Engineer: This site on a phosphopeptide-binding protein from Bacteroidota mixes acidic side chains, lysines and tyrosines across loops and strands. A nanobody has to cover the rings without stranding the charges.

The target sequence is: MRTLTILFFSALFFSACQNTPKQAEEQMPETPEMKYKVTAFAPSASFPDAKIESMDFSQGKFKFKIGGESYKLGIQTPDADAKMCANSAQGQHIHLIVDNEPYAAKYDAEFDYEIPDGSHYLLAFLSRSYHESIKTTDASKAVKVAIAGNSITESSPIQEPMLFYSRPKGTYTGKAETEKVMLDFYLVNVTLGEDFKVKADINGEEHLLDKWQPYYIEGLPMGENTITLTLVDKDGNPVQSPLNPVSRTFTLQEDPAPGN

The starting nanobody, numbered sequentially along its chain, is: QVQLQESGGGLVQAGGSLRLSCAASGRIFSIDLMGWYRQAPGKERELVATIFNQRRTNYADSVRGRFTIARDNAKNTVYLQMNSLNPEDTAVYYCNADLQEITTISSDDYWGQGTQVTVSS

Predicted structure:
């Protein structure tokens, strides 16, 4: 049954009113009510010296070297109690993203992993315990790699503008995790503003995001939800970049009943 | 179609012991993390204990010294030995695993259906 084992005012005017009475001239536009409220986070705990010093993948094993004194894997982020979204009880972790796949959360700097042979985009970044990426450049590795025999055989920096989808992912259970859901994404080689934006299509409702920061999404229904992220230019056209757009389904559910 | 199956819950008197088991089945490439969470009536789900593939363990303060987590990687099974139980340990206990399926290039969290532990005074 369960993987854990869900201001604009609408004023109704008819747009086809064409008549001599002044109602045609005074037709008020209908403002669609947005189903989903999307609001920016307040600033989060900072880790200015956090660094991924190296990332190696050989014979099916990742090995990371994490630098800096302010950030440690496996502990709670100091401001986690102030966040109104899902938080990992395991603490701070690495988000590992291969191509358009959902991230993997890793709480050790070494772990077994499988990546098929061929060319891949590989992103790793340090994450706060509530899954918000640390967005300083040193806290990430963003590379294009050649994989053979579960080993990196070639690696080069990503040169293209790219968007990676991070959260939401998987299944959220209970009020504390479902009332507000964090949207977080990772940008490489692009700055948002007037010239570039991220379009978030939430269950068919479009939101344009012009700042690289996490957002709360409220109003999501229980059950399956879909968010598609598209890096777009100032005219709203998709940027011609690898792996753009990216779509993810995720599930909201209530707490399971006690006992079974 | 990975499944986690808990067993070993039940009713026990205060001061007693129980051992929970959870086996992961399906087309699994690797398991990084296994663990136990619990949810008491009217409370949010909370971490009890976790164990990583490299045997590093983490325990909630409320259970440290009383509970022991162990895993058998050959059986893809995690155990929770619960000693010196008290009524505040009464909850549904959920197994959790972070694992990579053979058919995917990412890992994900999986949850069991839960097993009831009831500690009578």

Analyst: Every structure and effect here is computed, and none has experimental confirmation. Mutations are always in the binder, and each design is compared with the incumbent, the best one so far.

Engineer: Does F29L, in CDR1, make this binder stickier to the target?

Analyst: No, it is predicted to be far less sticky. Binder F29 rests against target Y113 and E114, and with leucine there is no reliable bound pose. Leucine is still hydrophobic, so the broad, flat ring may be what this surface needs.

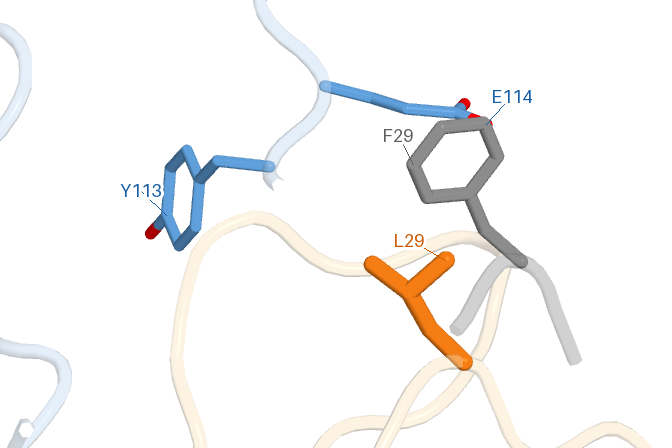
F29L beside target Y113 and E114, with the old side chain in gray, the new one in orange and target residues in blue. Each close-up shows one of several predicted models, with close polar atoms joined by dashes; the text goes by what most predictions agree on, which may be fewer bonds.

Engineer: Which direction does binding move with L33G in CDR1 and N53E in CDR2?

Analyst: Downward, in the prediction. Binder L33 lies against target Q90, while N53 has no consistent partner. The variant has no dependable placement. Glycine may loosen the loop, and glutamate brings charge toward an acidic patch, but their effects cannot be separated.

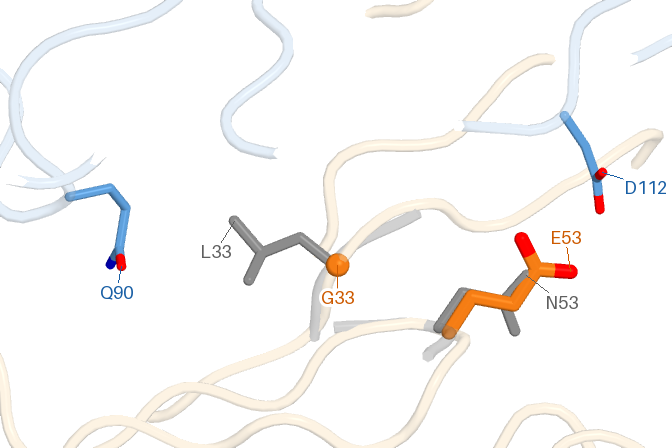
L33G and N53E, overlaid on the incumbent's pose, with target Q90 and D112.

Engineer: After Q54T in CDR2 and Q100F in CDR3, does binding go down?

Analyst: Yes, predicted binding falls sharply. Binder Q54 has no lasting contact, but Q100 lies along target Y113 and E114 and hydrogen-bonds to the E114 backbone. The variant's pose is uncertain. A phenylalanine side chain cannot make that bond, which is a plausible cause, though neither mutation is isolated.

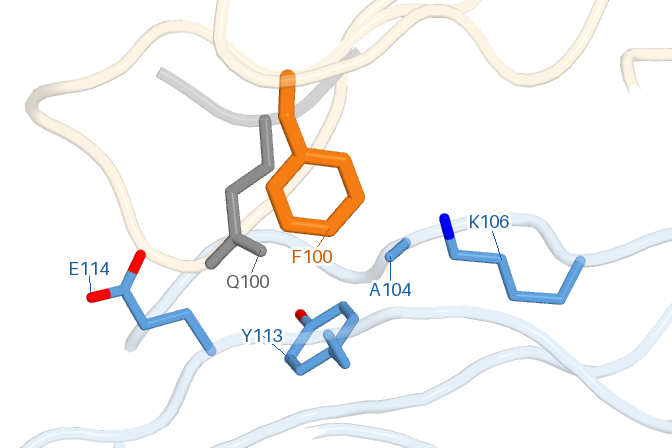
Q100F near target A104, K106, Y113 and E114.

Engineer: Does I105T, in CDR3, make the binder stickier?

Analyst: Yes, it is predicted to be stickier, and it becomes the incumbent. Isoleucine touches target V98, E101 and P116. Threonine drops the E101 contact but keeps the other two, along with a backbone hydrogen bond to target Y113. Elsewhere, binder L33 shifts from target Q90 to Y107, and binder R56 loses its bond to the Y107 backbone. A smaller, partly polar residue may suit this acidic edge, though no new bond explains the gain.

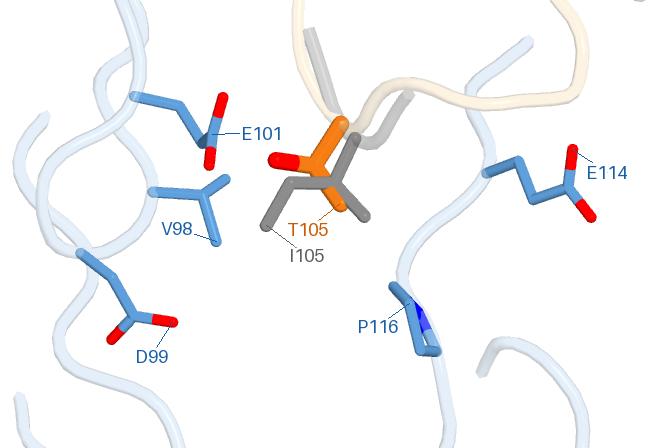
I105T among target V98, D99, E101, E114 and P116.

Engineer: With I105T carried forward, which way does binding move with F52Y, in CDR2?

Analyst: Downward, as modelled. Phenylalanine sits against target Y107. Tyrosine keeps that contact, hydrogen-bonds to the Y107 backbone and reaches target D108. However, framework residues Y37 and L47 lose their hold on target Q90 and A89, while Q39 and R45 pick up target P256 and D255. Binder L33 also returns to Q90. Accommodating the hydroxyl seems to shift the binder at a net cost.

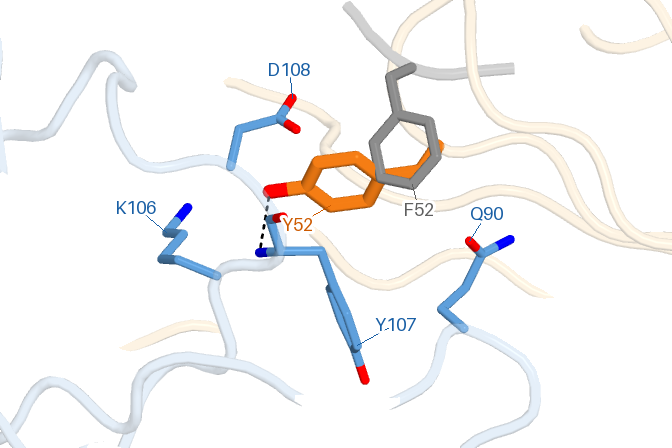
F52Y with target Q90, K106, Y107 and D108.

Engineer: Does binding drop after S106I, in CDR3?

Analyst: Yes, the predicted drop is large. Binder S106 nestles against target P102, and its backbone bonds to target Y113. Isoleucine leaves no convincing pose. Its branched bulk may not fit where the loop runs so close to the target.

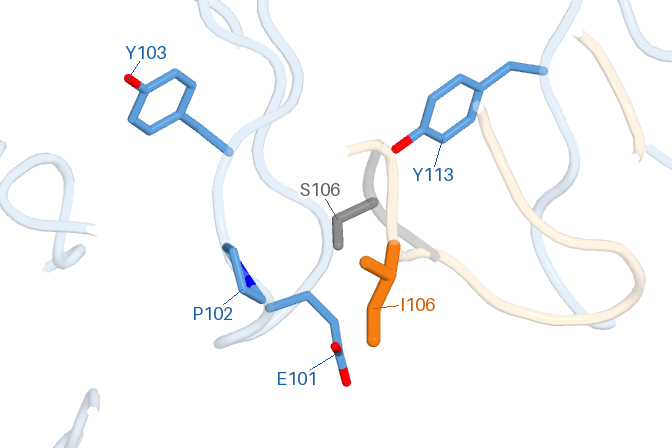
S106I near target E101, P102, Y103 and Y113.

Engineer: Do F29K and R56N, in CDR1 and CDR2, make it stickier?

Analyst: No, much less sticky in the prediction, with no settled pose. Lysine replaces the ring that covers target Y113 and E114, and asparagine cannot keep the arginine's salt bridge to target D108. Either loss could matter.

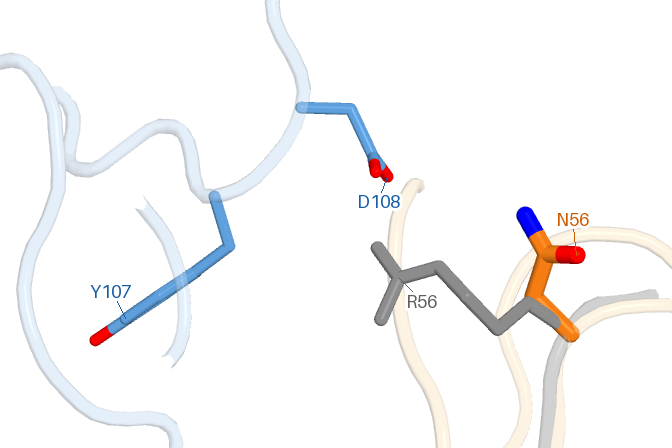
R56N, overlaid on the incumbent's pose, with target Y107 and D108.

Engineer: Where does binding go with D32S in CDR1 and F52L in CDR2?

Analyst: Steeply downward, as computed. Binder D32 only grazes target A105 and K106 in this incumbent, although it pairs with that lysine in the starting design. F52 leans on target Y107. The variant cannot be placed reliably. It gives up both a charge and a ring, and their shares of the loss are unknown.

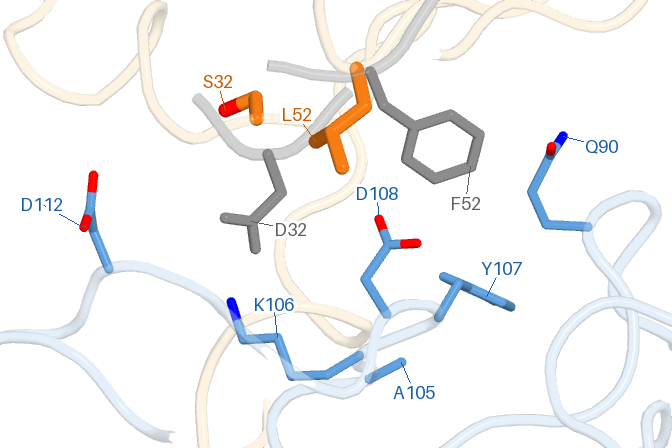
F52L and D32S, overlaid on the incumbent's pose, with target residues including K106, Y107 and D108.

Engineer: After Q54S, in CDR2, does binding go down?

Analyst: No, predicted binding goes up, and this is the new incumbent. Glutamine has no stable contact, whereas serine hydrogen-bonds to target D108. Binder F29 also gains contact with target D112. A short side chain probably presents its hydroxyl to the carboxylate with little flexibility to give up.

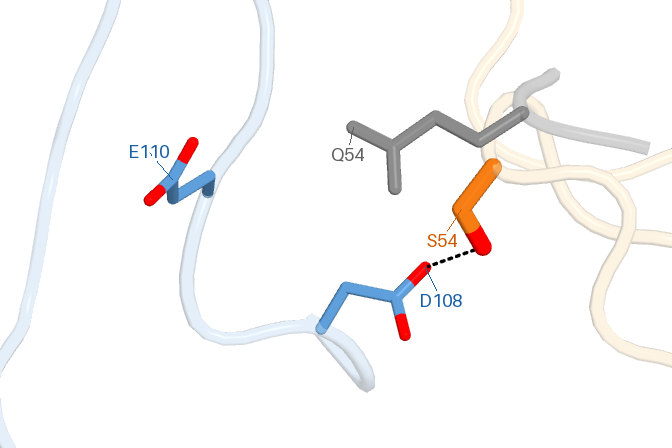
Q54S near target D108 and E110.

Engineer: On top of I105T and Q54S, do D32N and F52Y make the binder stickier?

Analyst: No, it is expected to be far less sticky. Binder D32 forms a salt bridge with target K106 in the incumbent, but asparagine merely brushes K106, F111 and D112. The ring at 52 keeps target Y107 and trades Q90 for D108. Binder T50 loses its hydrogen bond to target Q90, and a new one from binder S107 to target K106 apparently does not compensate.

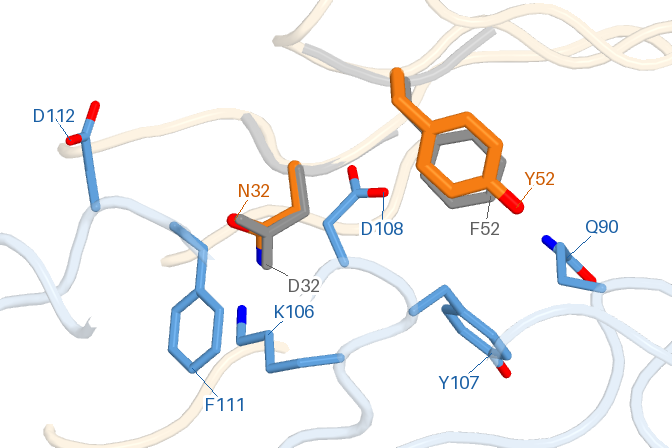
F52Y and D32N with target residues including Q90, K106, Y107 and D108.

Engineer: Which direction does binding move with F52Y alone on this incumbent?

Analyst: Downward again in the prediction, though less than with the pair. Tyrosine stays on target Y107 and hydrogen-bonds to Q90, which phenylalanine simply touches. Binder S107 gains its bond to target K106, while binder F29 loses target D112. The contacts do not clearly explain the decline, but in both backgrounds an extra hydrogen bond fails to make tyrosine preferable.

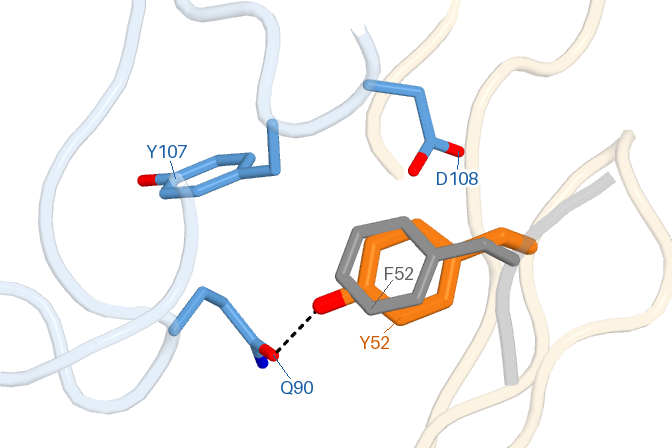
F52Y with target Q90, Y107 and D108.

Engineer: Does binding fall with D32N alone?

Analyst: Yes, modelled binding falls. The salt bridge to target K106 gives way to glancing contact with A105 and K106, and binder F52 loses touch with target Q90. Asparagine is almost the same size as aspartate, so the charge is probably what counts.

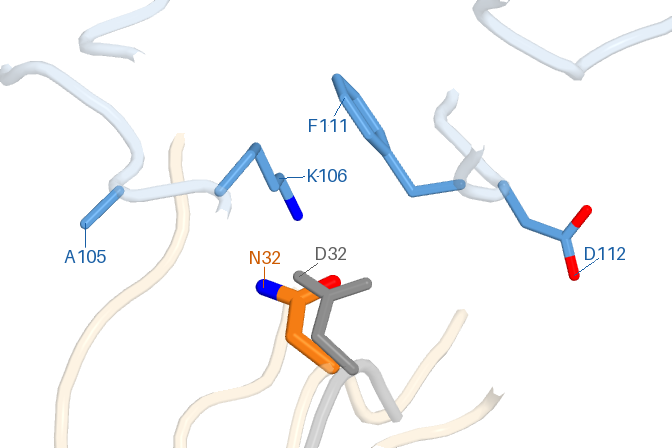
D32N near target A105, K106, F111 and D112.

Engineer: Does D32N together with N53E make it stickier?

Analyst: No, it is predicted to be less sticky. Binder N32 bonds to the backbone of target A105, but the K106 salt bridge is again missing. Binder N53 only skims target D112, whereas glutamate presses against it, putting two negative charges together. That looks unfavorable, although D32N lowers predicted binding by itself, so the cost of N53E is unclear.

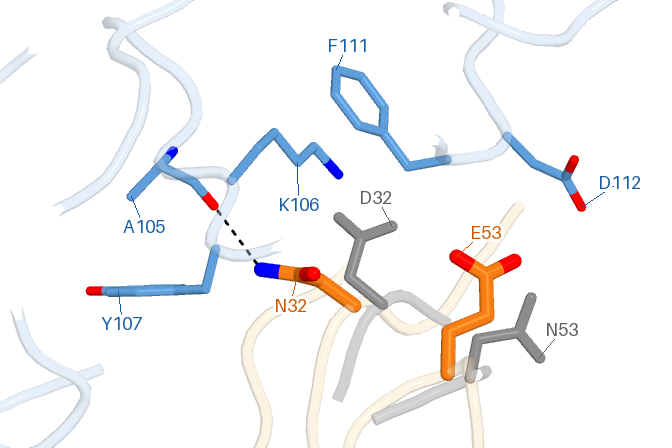
D32N and N53E with target residues including A105, K106 and D112.

Engineer: Which way does binding move with M34S, in CDR1?

Analyst: Downward, as computed. Neither residue makes sustained contact with the target, so the interface offers no explanation. This methionine usually points into a nanobody's core, and shrinking it may weaken the support under CDR1.

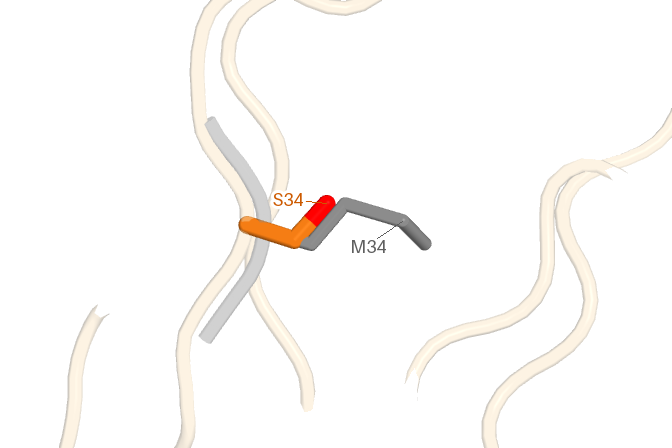
M34S, with no target residue close enough to be drawn.

Engineer: After R56L, in CDR2, does binding go down?

Analyst: Yes, predicted binding falls a long way. In the incumbent, the arginine both pairs with target D108 and hydrogen-bonds to the backbone of target Y107. Leucine can do neither, and no trustworthy pose emerges. This single mutation suggests that the long, charged side chain is an anchor.

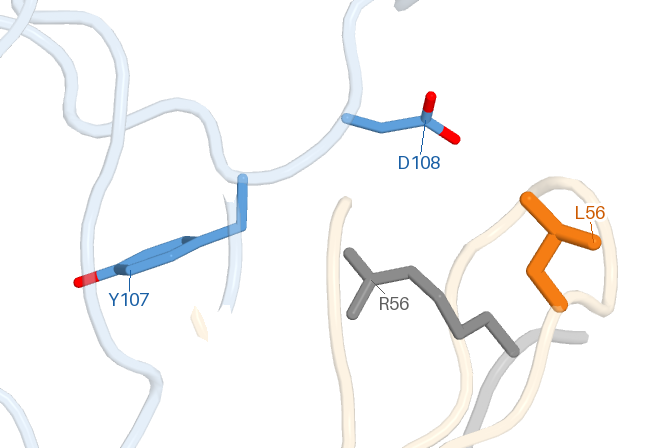
R56L near target Y107 and D108.

Engineer: Do L33A in CDR1 and T103G in CDR3 make the binder stickier?

Analyst: Yes, it is predicted to be much stickier, and it takes over as the incumbent. Alanine gives up the leucine's contact with target Y107. Binder T103 hardly reaches target E114, but glycine bonds to it through the backbone. Binder D98 gains a salt bridge to target K106. Binder T105 now touches and hydrogen-bonds to target E101, while losing target V98 and its backbone bond to Y113. Binder Y37 also loses its bond to target Q90. Glycine may let CDR3 settle closer, and alanine may relieve crowding, but neither can be credited alone.

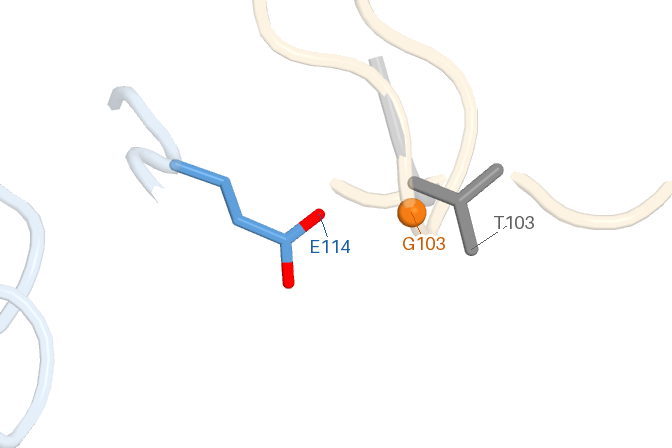
T103G beside target E114.

Engineer: Which design comes out best overall?

Analyst: The one carrying L33A, Q54S, T103G and I105T. Its modelled interface is confident, and it is predicted to bind far better than the start.

Its sequence is: QVQLQESGGGLVQAGGSLRLSCAASGRIFSIDAMGWYRQAPGKERELVATIFNSRRTNYADSVRGRFTIARDNAKNTVYLQMNSLNPEDTAVYYCNADLQEIGTTSSDDYWGQGTQVTVSS

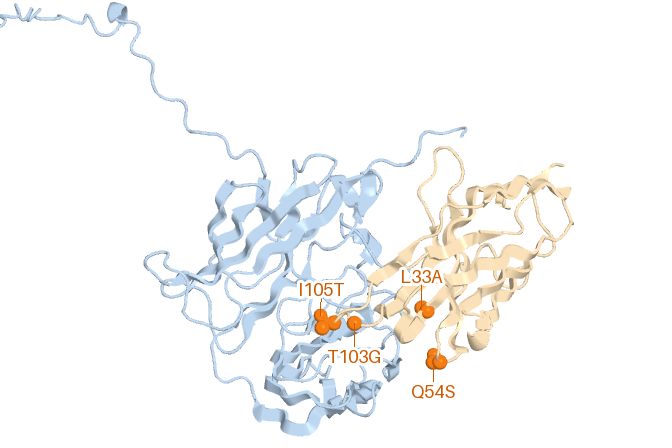
The whole final complex, with the target in pale blue, the binder in pale orange and side chains that differ from the start as orange spheres.

Engineer: So what does this target want from a binder?

Analyst: The predictions favor phenylalanine at binder 29, over target D112, Y113 and E114, and at binder 52, against target Y107. They also favor matched charges. Binder D32 and D98 flank target K106, binder R56 pairs with target D108, and the binder's own D108 meets target K169.

Polar side chains supply hydrogen bonds around these pairs. Binder S54 reaches target D108, T105 reaches target E101, T50 and N58 hold target Q90, Q100 meets the target E114 backbone, and S107 bonds to target K106. Alanine at binder 33 and glycine at 103 are favored as a pair.

The predictions argue against losing the ring at binder 29, adding a hydroxyl at 52, removing the charge at 32 or 56, shrinking M34 to serine, or putting branched bulk at 106. With less certainty, since these appear only in combinations, they also discourage an acid at 53 and a ring at 100.